Editing an antibody against a DUF3489 domain-containing protein

The target is a DUF3489 domain-containing protein from Alphaproteobacteria, or possibly one domain of it. Its site spans helices and adjoining loops, mixing charged, polar and nonpolar side chains.

Target sequence: MAKEPIVSALIKERRNVLARLRDHEAIVCDLKTTLSHMVATLFHLGYYPDGADAQKKPMAAGLFYQGELPRIILTLMRKNPDGLALRTIVEMVCQQKGWETDDTRFNRELRLKISRTLDRQRLKGVVEGVGNEPVGVWRIAPC

Starting antibody Fv: VH: EVQLVESGGGLVKPGGSLRLSCAASGYTSEFYEIHWVRQAPGKGLEWIGYIKYDTEKTHYNEKFKTRFTISVDKAKNSAYLQMNSLRAEDTAVYYCTRDGDNFWTIAYWGQGTLVTVSS VL: DIQMTQSPSSLSASVGDRVTITCRASEDVDGFLAWYQQKPGKVPKLLIYDATKLLTGVPSRFSGTGSGTDYTLTISSLQPEDVATYFCQQEVSYPYTFGQGTKLEIK

Predicted starting complex, target first:
């Protein structure tokens, strides 16, 4: 039984569309990485991404794409099972991203974002904090 | 546990030079900043600048940038403050300091070393 | 440069008193504010960072509050060992700057 010509055409076109989707997803990933570096550079130069109202933030828009920061942190912590101080996590993230760590406002904003990410991972039972305010070290939770 | 010990202070004539040393011990991370801070007798505190120990990048108070240089010697686990073209108003106790393990605020202070600039 | 102005310059109080020291910045320091204690003949010691966060080992009678340009250090019940000069410091922008100090004495 010959296939319907329209079904064969749709199967072929679906494959073409999926290939283009994968290509565009790669481009989006590259653009997000580029945007992350540009935003960090602007913070380092003292320019804040705020238009008309001179607001202090929005914090960190474009510094990380969805899921990127948790993955970086967990990768670092798995390589360091004895735990890492928050300061060290911040510095290692900057090293991996190629960012400067000598701008006090950038460091604070990044520290806050990393701390919030760690808190969420603690609530999920993925990581634990040793000590109370300030948490001395963070590590992968047992079990 | 973190300990900072300054040395090299003393009497120097105006226009002279002096190098202060800071021996560091007890650190648990490669990521810290050594700051130099001074205190004139009976006066407040004045920030001179810092060096990032791992990258050796520096940042200076512009007031001192042309006369003072901060450096490190990783082999000796030491930091230095080179002071040139000294003036009477540079008379102060000079502190070697370090930021905290979980924050970027100066948290550890050496005992200080006195520099006196006088004819 | 951000100028840090403390009030009062000196203060005399009795043991058990509530003591407040204020620090005003010439520009918004966004909570990048530290408090130091320097006892007579001693080196400065960090008490509070990020305006409100008490360093481990500092007695709980010390607290920090404030935002923007106005910050306060409070000692809820003054003790004899609290005789010192207190400094605020901003670290929001270079150069880092300190207040002129507040000398605290016991009556």
């Amino acid at each position: 039984m010959a296939k319907e010509p329209i079904v064969s055409a749709l199967i072929k076109e679906r494959r073409n569309v999926l290939a283009r989707l994968r290509d565009h997803e790669a481009i989006v990933c590259d653009l997000k990485t580029t945007l992350s570096h540009m935003v960090a550079t602007l913070f380092h130069l003292g320019y804040y991404p705020d238009g008309a109202d001179a607001q202090k933030k929005p914090m960190a828009a474009g510094l990380f794409y969805q899921g990127e920061l948790p993955r970086i942190i967990l990768t670092l912590m798995r390589k360091n099972p004895d735990g890492l101080a928050l300061r060290t996590i911040v510095e290692m993230v900057c090293q991996q991203k190629g960012w400067e760590t000598d701008d006090t406002r950038f460091n604070r904003e990044l520290r806050l974002k990393i701390s919030r990410t760690l808190d969420r991972q603690r609530l999920k039972g993925v990581v634990e904090g040793v000590g109370n305010e300030p948490v001395g070290v963070w590590r992968i939770a047992p079990c | 546990e973190v300990q900072l010990v300054e040395s090299g202070g003393g009497l120097v004539k105006p226009g002279g030079s002096l190098r202060l040393s800071c021996a560091a011990s007890g650190y648990t991370s490669e990521f810290y900043e050594i700051h130099w801070v001074r205190q004139a007798p009976g006066k407040g505190l004045e920030w001179i600048g810092y060096i990032k120990y791992d990258t050796e990048k520096t940042h200076y108070n512009e007031k001192f940038k042309t006369r003072f240089t901060i450096s490190v010697d990783k082999a000796k686990n030491s930091a230095y403050l080179q002071m040139n073209s000294l003036r009477a108003e540079d008379t102060a106790v000079y502190y070697c300091t370090r930021d905290g393990d979980n924050f970027w605020t100066i948290a550890y202070w050496g005992q200080g070393t006195l520099v006196t600039v006088s004819s | 440069d951000i100028q840090m102005t403390q009030s009062p310059s000196s203060l005399s109080a009795s043991v058990g008193d509530r003591v407040t020291i204020t620090c005003r910045a010439s520009e918004d320091v966004d909570g990048f504010l530290a408090w130091y204690q320097q006892k007579p003949g001693k080196v400065p010691k960090l008490l509070i960072y990020d305006a409100t966060k008490l360093l481990t080992g500092v007695p709980s009678r010390f607290s920090g509050t404030g935002s923007g340009t106005d910050y306060t250090l409070t000692i809820s019940s003054l003790q004899p060992e609290d005789v010192a000069t207190y400094f605020c410091q901003q670290e929001v922008s270079y150069p880092y700057t300190f207040g002129q100090g507040t000398k605290l004495e016991i009556k």

Antibody residues are marked heavy or light and numbered sequentially along each chain; unmarked residues belong to the target. All structures and binding outcomes here are computed, not measured. Each step edits the current lead, initially the starting antibody.

The first step combines heavy K57Y with light K53R. Heavy Lys57 has no steady contact, while light Lys53 sits near the similarly charged Arg111. The predicted bond with the target is weaker than in the current lead. The variant cannot be placed reliably, so contacts offer no explanation, and both edits are dropped.

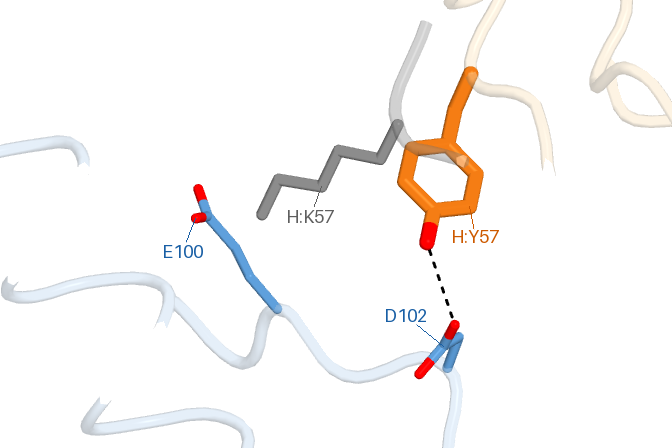
Heavy K57Y beside Glu100 and Asp102, with the old side chain gray, the new one orange and target residues blue. Here and below, any dashes link polar atoms that lie close in one sampled model; only those that persist from model to model count as bonds in the text.

Next come heavy D101K and light T56Y. Heavy Asp101 grazes Ala85 and Arg87, and light Thr56 grazes Pro134. Benchmarked against the current lead, the variant ranks about equally for predicted binding. Heavy Lys101 forms a backbone-to-backbone hydrogen bond with Arg87, and light Tyr56 rests against Asn132. These contacts bring no net advantage, and the lead stands.

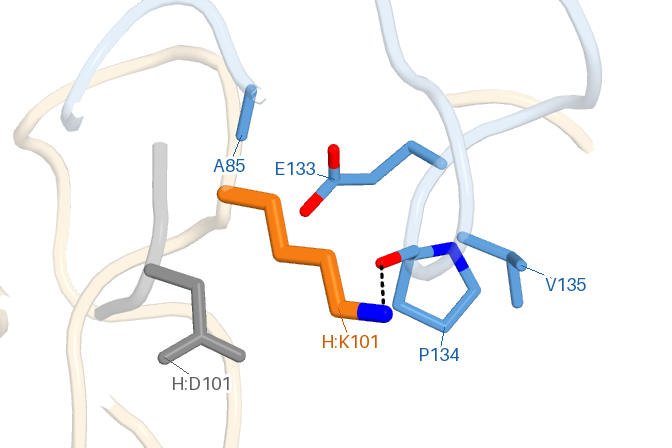
Heavy D101K with Ala85, Glu133, Pro134 and Val135.

Light Y49R/T56K replaces two residues that only brush Pro134, the first in the framework. Predicted affinity decreases sharply, and no dependable binding position emerges. Adding two positive charges against an arginine-rich site may be costly, though that is only an inference. Neither edit is kept.

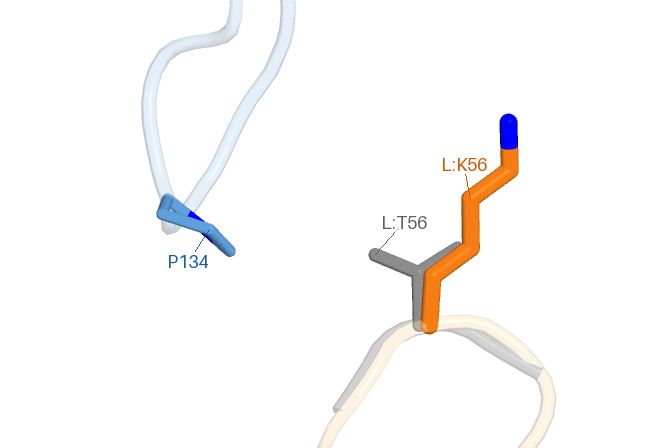
Light T56K near Pro134, with the variant overlaid on the earlier design's pose.

In light D30L/K53E, light Asp30 starts with salt bridges to Lys56 and Arg108 and a backbone hydrogen bond to Arg108, while light Lys53 neighbors Arg111. The modelled bond is far weaker than the lead's, and the pair is discarded. Placement is uncertain, but leucine cannot form salt bridges, which may outweigh any benefit of an acid near Arg111.

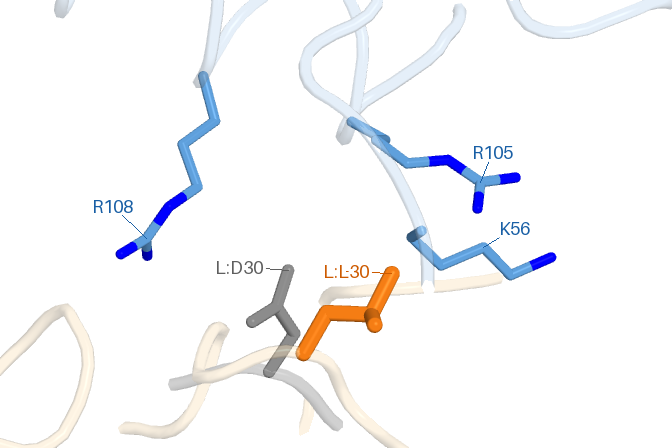
Light D30L with Lys56, Arg105 and Arg108.

Heavy Y32E/N102K changes a tyrosine that skims Arg87 and, in CDR-H3, an asparagine hydrogen-bonded to the Leu86 backbone. The variant ranks far below the current lead for predicted binding and is set aside. It has no trustworthy pose; possibly the long, charged lysine cannot reproduce asparagine's short-range bond.

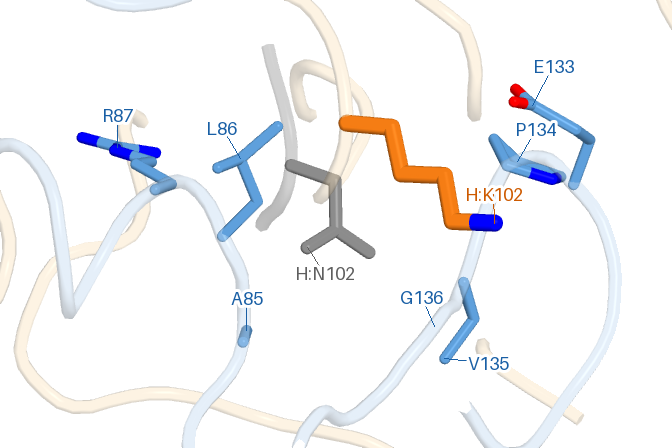
Heavy N102K among Ala85, Leu86, Arg87 and the Glu133 to Gly136 loop.

The following step joins heavy A107Y and light G31D. Heavy Ala107 makes no lasting contact, and light Gly31 just reaches Arg108. Predicted affinity increases, and this becomes the current lead. Heavy Tyr107 lies against Pro134, a common pairing of aromatic and proline rings. Light Asp31 still only grazes Arg108, but light Asp30 gains a salt bridge to Arg105 and heavy Asp101 meets Val135. Either edit could be responsible.

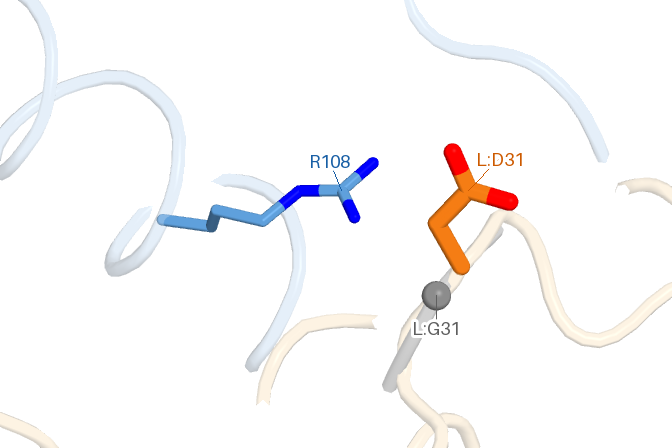
Light G31D beside Arg108.

Heavy E33D/D54L alters two acids: heavy Glu33 forms a salt bridge with Arg87, while heavy Asp54 sits near the like-charged Glu91. The computed bond is stronger than the lead's, so both edits carry forward. Heavy Asp33 keeps the bridge, and heavy Leu54 brushes Gln95. New hydrogen bonds link heavy Lys52 to Thr101, heavy Phe103 to Arg87 and heavy Trp104 to Glu91, although heavy Asp101 loses contacts. Relieved repulsion and a shorter bridging side chain may both help.

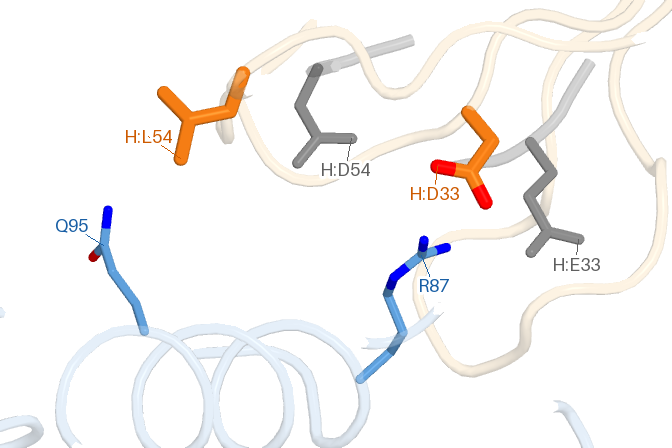
Heavy E33D/D54L with Arg87 and Gln95.

Light F32N/D50N replaces a phenylalanine lying across Thr104, Arg105 and Arg108, and an aspartate that now only skims Arg108. Against the current lead, it ranks lower for predicted binding and is dropped. Light Asn32 hydrogen-bonds to Arg108, and light Asn50 has no steady partner. The polar bond probably fails to repay the lost nonpolar surface.

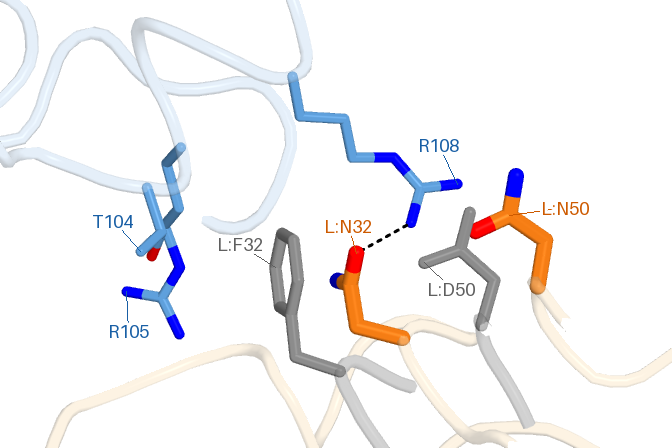
Light F32N/D50N with Thr104, Arg105 and Arg108.

Then comes heavy K52Y/N102T. Heavy Lys52 hydrogen-bonds to Thr101 while lying near Arg87. Heavy Asn102 touches Ala85 and Pro134, bonds to the backbones of Leu86, Pro134 and Gly136, and engages Arg111 through its own backbone. Expected affinity falls steeply, leaving the lead unchanged. No reliable pose is found, but threonine plausibly lacks the amide's reach and bonding capacity, and the lysine's loss may also matter.

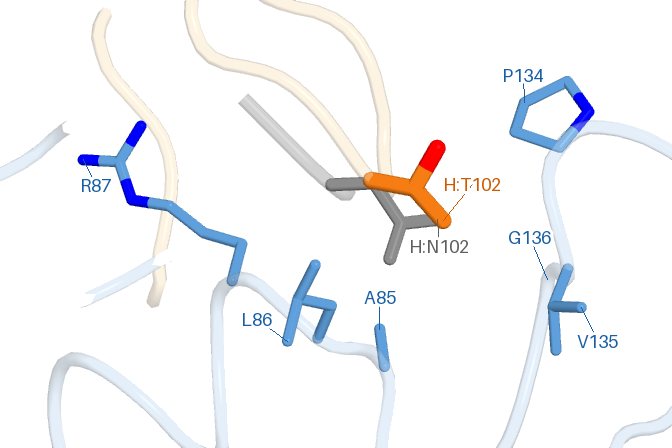
Heavy N102T with Ala85, Leu86, Arg87, Pro134, Val135 and Gly136.

Heavy F31I is paired with light E91Y. Heavy Phe31 covers Thr88, Glu91, Met92 and Gln95, and light Glu91 makes a backbone hydrogen bond to Thr104. The predicted bond is much weaker than the lead's, and neither edit stays. Light Tyr91 retains the backbone bond, but heavy Ile31 misses Gln95, and heavy Lys52 and heavy Trp104 lose hydrogen bonds. Bulk at light 91 might shift the interface, though the contacts do not clearly explain so large a drop.

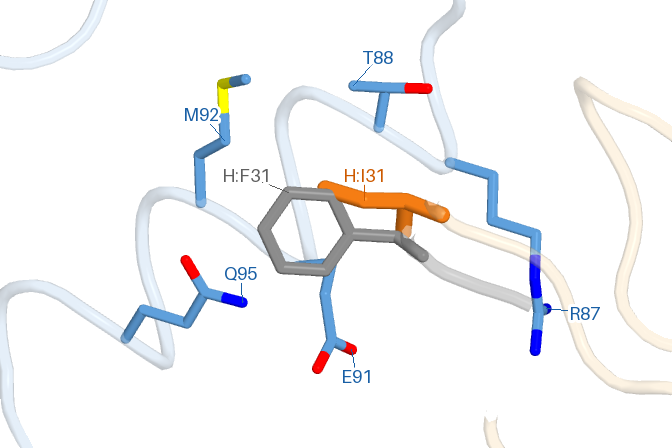
Heavy F31I with Arg87, Thr88, Glu91, Met92 and Gln95.

Heavy L54F and light Y94K follow. Heavy Leu54 brushes Gln95, and light Tyr94 hydrogen-bonds to the Asp102 backbone. The variant ranks higher for predicted binding and becomes the current lead. Heavy Phe54 settles against Gln95, while heavy Phe31 leaves Gln95 and Thr88. Light Lys94 keeps the backbone bond, and light Val92 gains contact with Arg105. Both the broader ring and a positive charge near Asp102 could contribute.

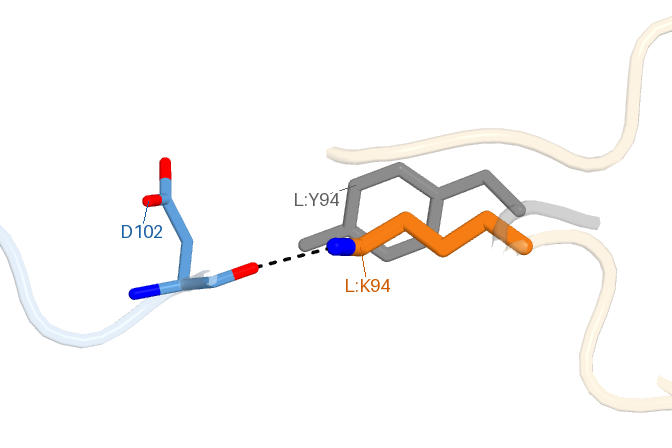
Light Y94K beside Asp102.

Light F32Q/Y96S changes the ring over Thr104, Arg105 and Arg108, along with a tyrosine that grazes Asp102 and Thr104. Modelled affinity decreases, so the lead remains. Light Gln32 still meets both arginines but loses Thr104, and light Ser96 has no lasting contact. As with asparagine, a polar side chain seems a poor match at light 32.

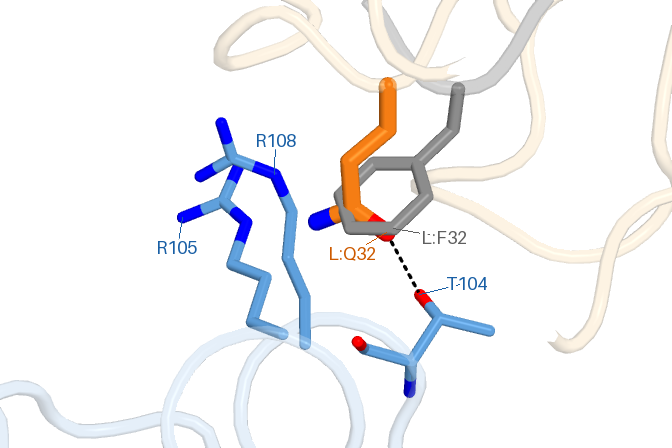
Light F32Q with Thr104, Arg105 and Arg108.

In heavy S29L/D33Y, the serine lightly touches Thr88 and the aspartate bridges to Arg87. The computed bond is far weaker than in the current lead, and the edits are discarded. Heavy Leu29 finds no steady partner, while heavy Tyr33 touches and hydrogen-bonds to Glu91. That probably cannot replace the charge pairing with Arg87, which also loses its bond to heavy Phe103.

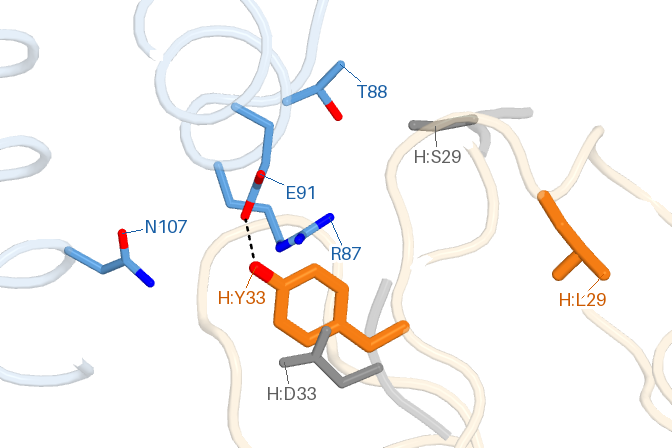
Heavy S29L/D33Y with Arg87, Thr88, Glu91 and Asn107.

Heavy Y50F accompanies light F32L. Heavy Tyr50 skims Asp102, and light Phe32 spans Thr104, Arg105 and Arg108. Predicted binding ranks about level with the current lead, which is retained. Heavy Phe50 has no steady contact and light Val92 loses its bond to Thr104, but light Leu32 keeps the phenylalanine's partners. Nonpolar bulk, more than aromaticity, appears to matter there.

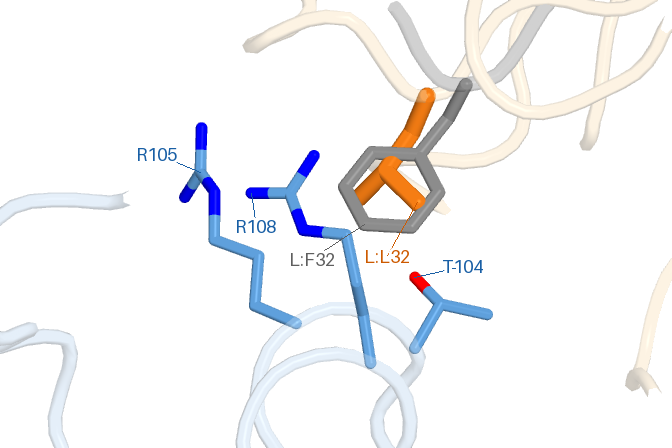
Light F32L with Thr104, Arg105 and Arg108.

Another step combines heavy N102I with light F32W. Heavy Asn102 bonds to the Leu86, Pro134 and Gly136 backbones and to Arg111, and touches Glu133; light Phe32 holds its usual patch. Predicted affinity decreases greatly, and neither edit survives. Heavy Ile102 touches Glu133 and Gly136 without hydrogen bonds, while light Trp32 trades Arg105 for Arg111. The missing amide is a likely cause, consistent with the lysine and threonine variants, though tryptophan may also be too large.

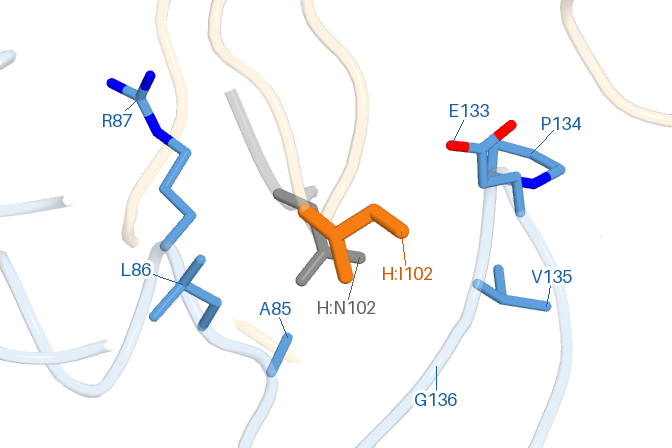
Heavy N102I among Ala85, Leu86, Arg87 and the Glu133 to Gly136 loop.

Heavy D33G/G100P changes the aspartate bridging to Arg87 and a glycine that grazes it. The expected bond is much weaker than the lead's, so the pair is dropped. Heavy Gly33 scarcely reaches Arg87, and heavy Pro100 meets Pro134. Losing the acid again seems costly, and proline may also constrain CDR-H3.

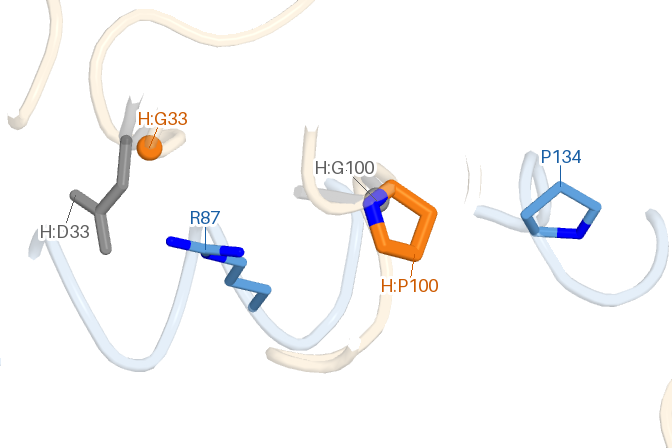
Heavy D33G/G100P with Arg87 and Pro134.

Heavy D99Y/Y107V replaces the other aspartate bridging to Arg87 and the tyrosine resting on Pro134. Benchmarked against the current lead, it ranks far lower for predicted binding and is not kept. Heavy Tyr99 lies against Arg87, heavy Val107 lacks a steady contact, and heavy Asp33 loses its bridge too. Uncompensated charge on Arg87 and lost ring contact probably both count.

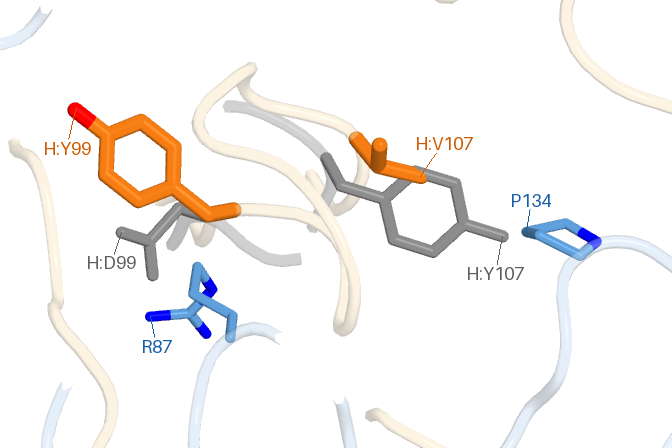
Heavy D99Y/Y107V with Arg87 and Pro134.

The best design overall carries heavy E33D/D54F/A107Y and light G31D/Y94K. It is predicted to bind far better than the start, with moderate confidence in its modelled interface.

Final sequence: VH: EVQLVESGGGLVKPGGSLRLSCAASGYTSEFYDIHWVRQAPGKGLEWIGYIKYFTEKTHYNEKFKTRFTISVDKAKNSAYLQMNSLRAEDTAVYYCTRDGDNFWTIYYWGQGTLVTVSS VL: DIQMTQSPSSLSASVGDRVTITCRASEDVDDFLAWYQQKPGKVPKLLIYDATKLLTGVPSRFSGTGSGTDYTLTISSLQPEDVATYFCQQEVSKPYTFGQGTKLEIK

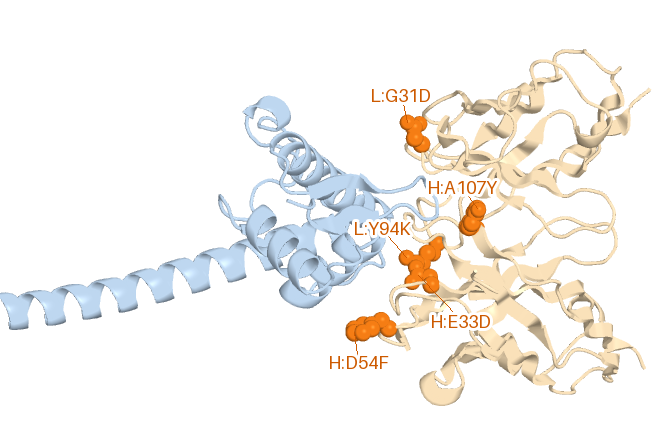
The final complex, with the target pale blue, the antibody pale orange and side chains differing from the start as orange spheres.

Because edits came in pairs, the preferences of single positions remain inferences. The predictions favor acids facing the target's arginines: heavy Asp33 and heavy Asp99 at Arg87, and light Asp30 at Arg105 and Arg108. They favor asparagine at heavy 102, whose amide suits the backbone of Leu86, Pro134 and Gly136. Near the target's acidic loop, the best design uses heavy Lys52, heavy Lys57 and light Lys94 to engage Glu100, Thr101 and Asp102.

Around these polar contacts, the predictions favor rings: heavy Phe31 on Glu91 and Met92, heavy Phe54 on Gln95 and heavy Tyr107 on Pro134. Heavy Trp104, never edited, spans Arg87, Val90, Glu91, Asn107 and Arg111. Light 32 appears to want a medium-sized nonpolar side chain, phenylalanine or leucine. The predictions argue against removing the acids that pair with arginines, replacing heavy Asn102, making light 32 polar, adding positive charge at light 49 and light 56 together, or leaving an acid at heavy 54 beside the target's Glu91.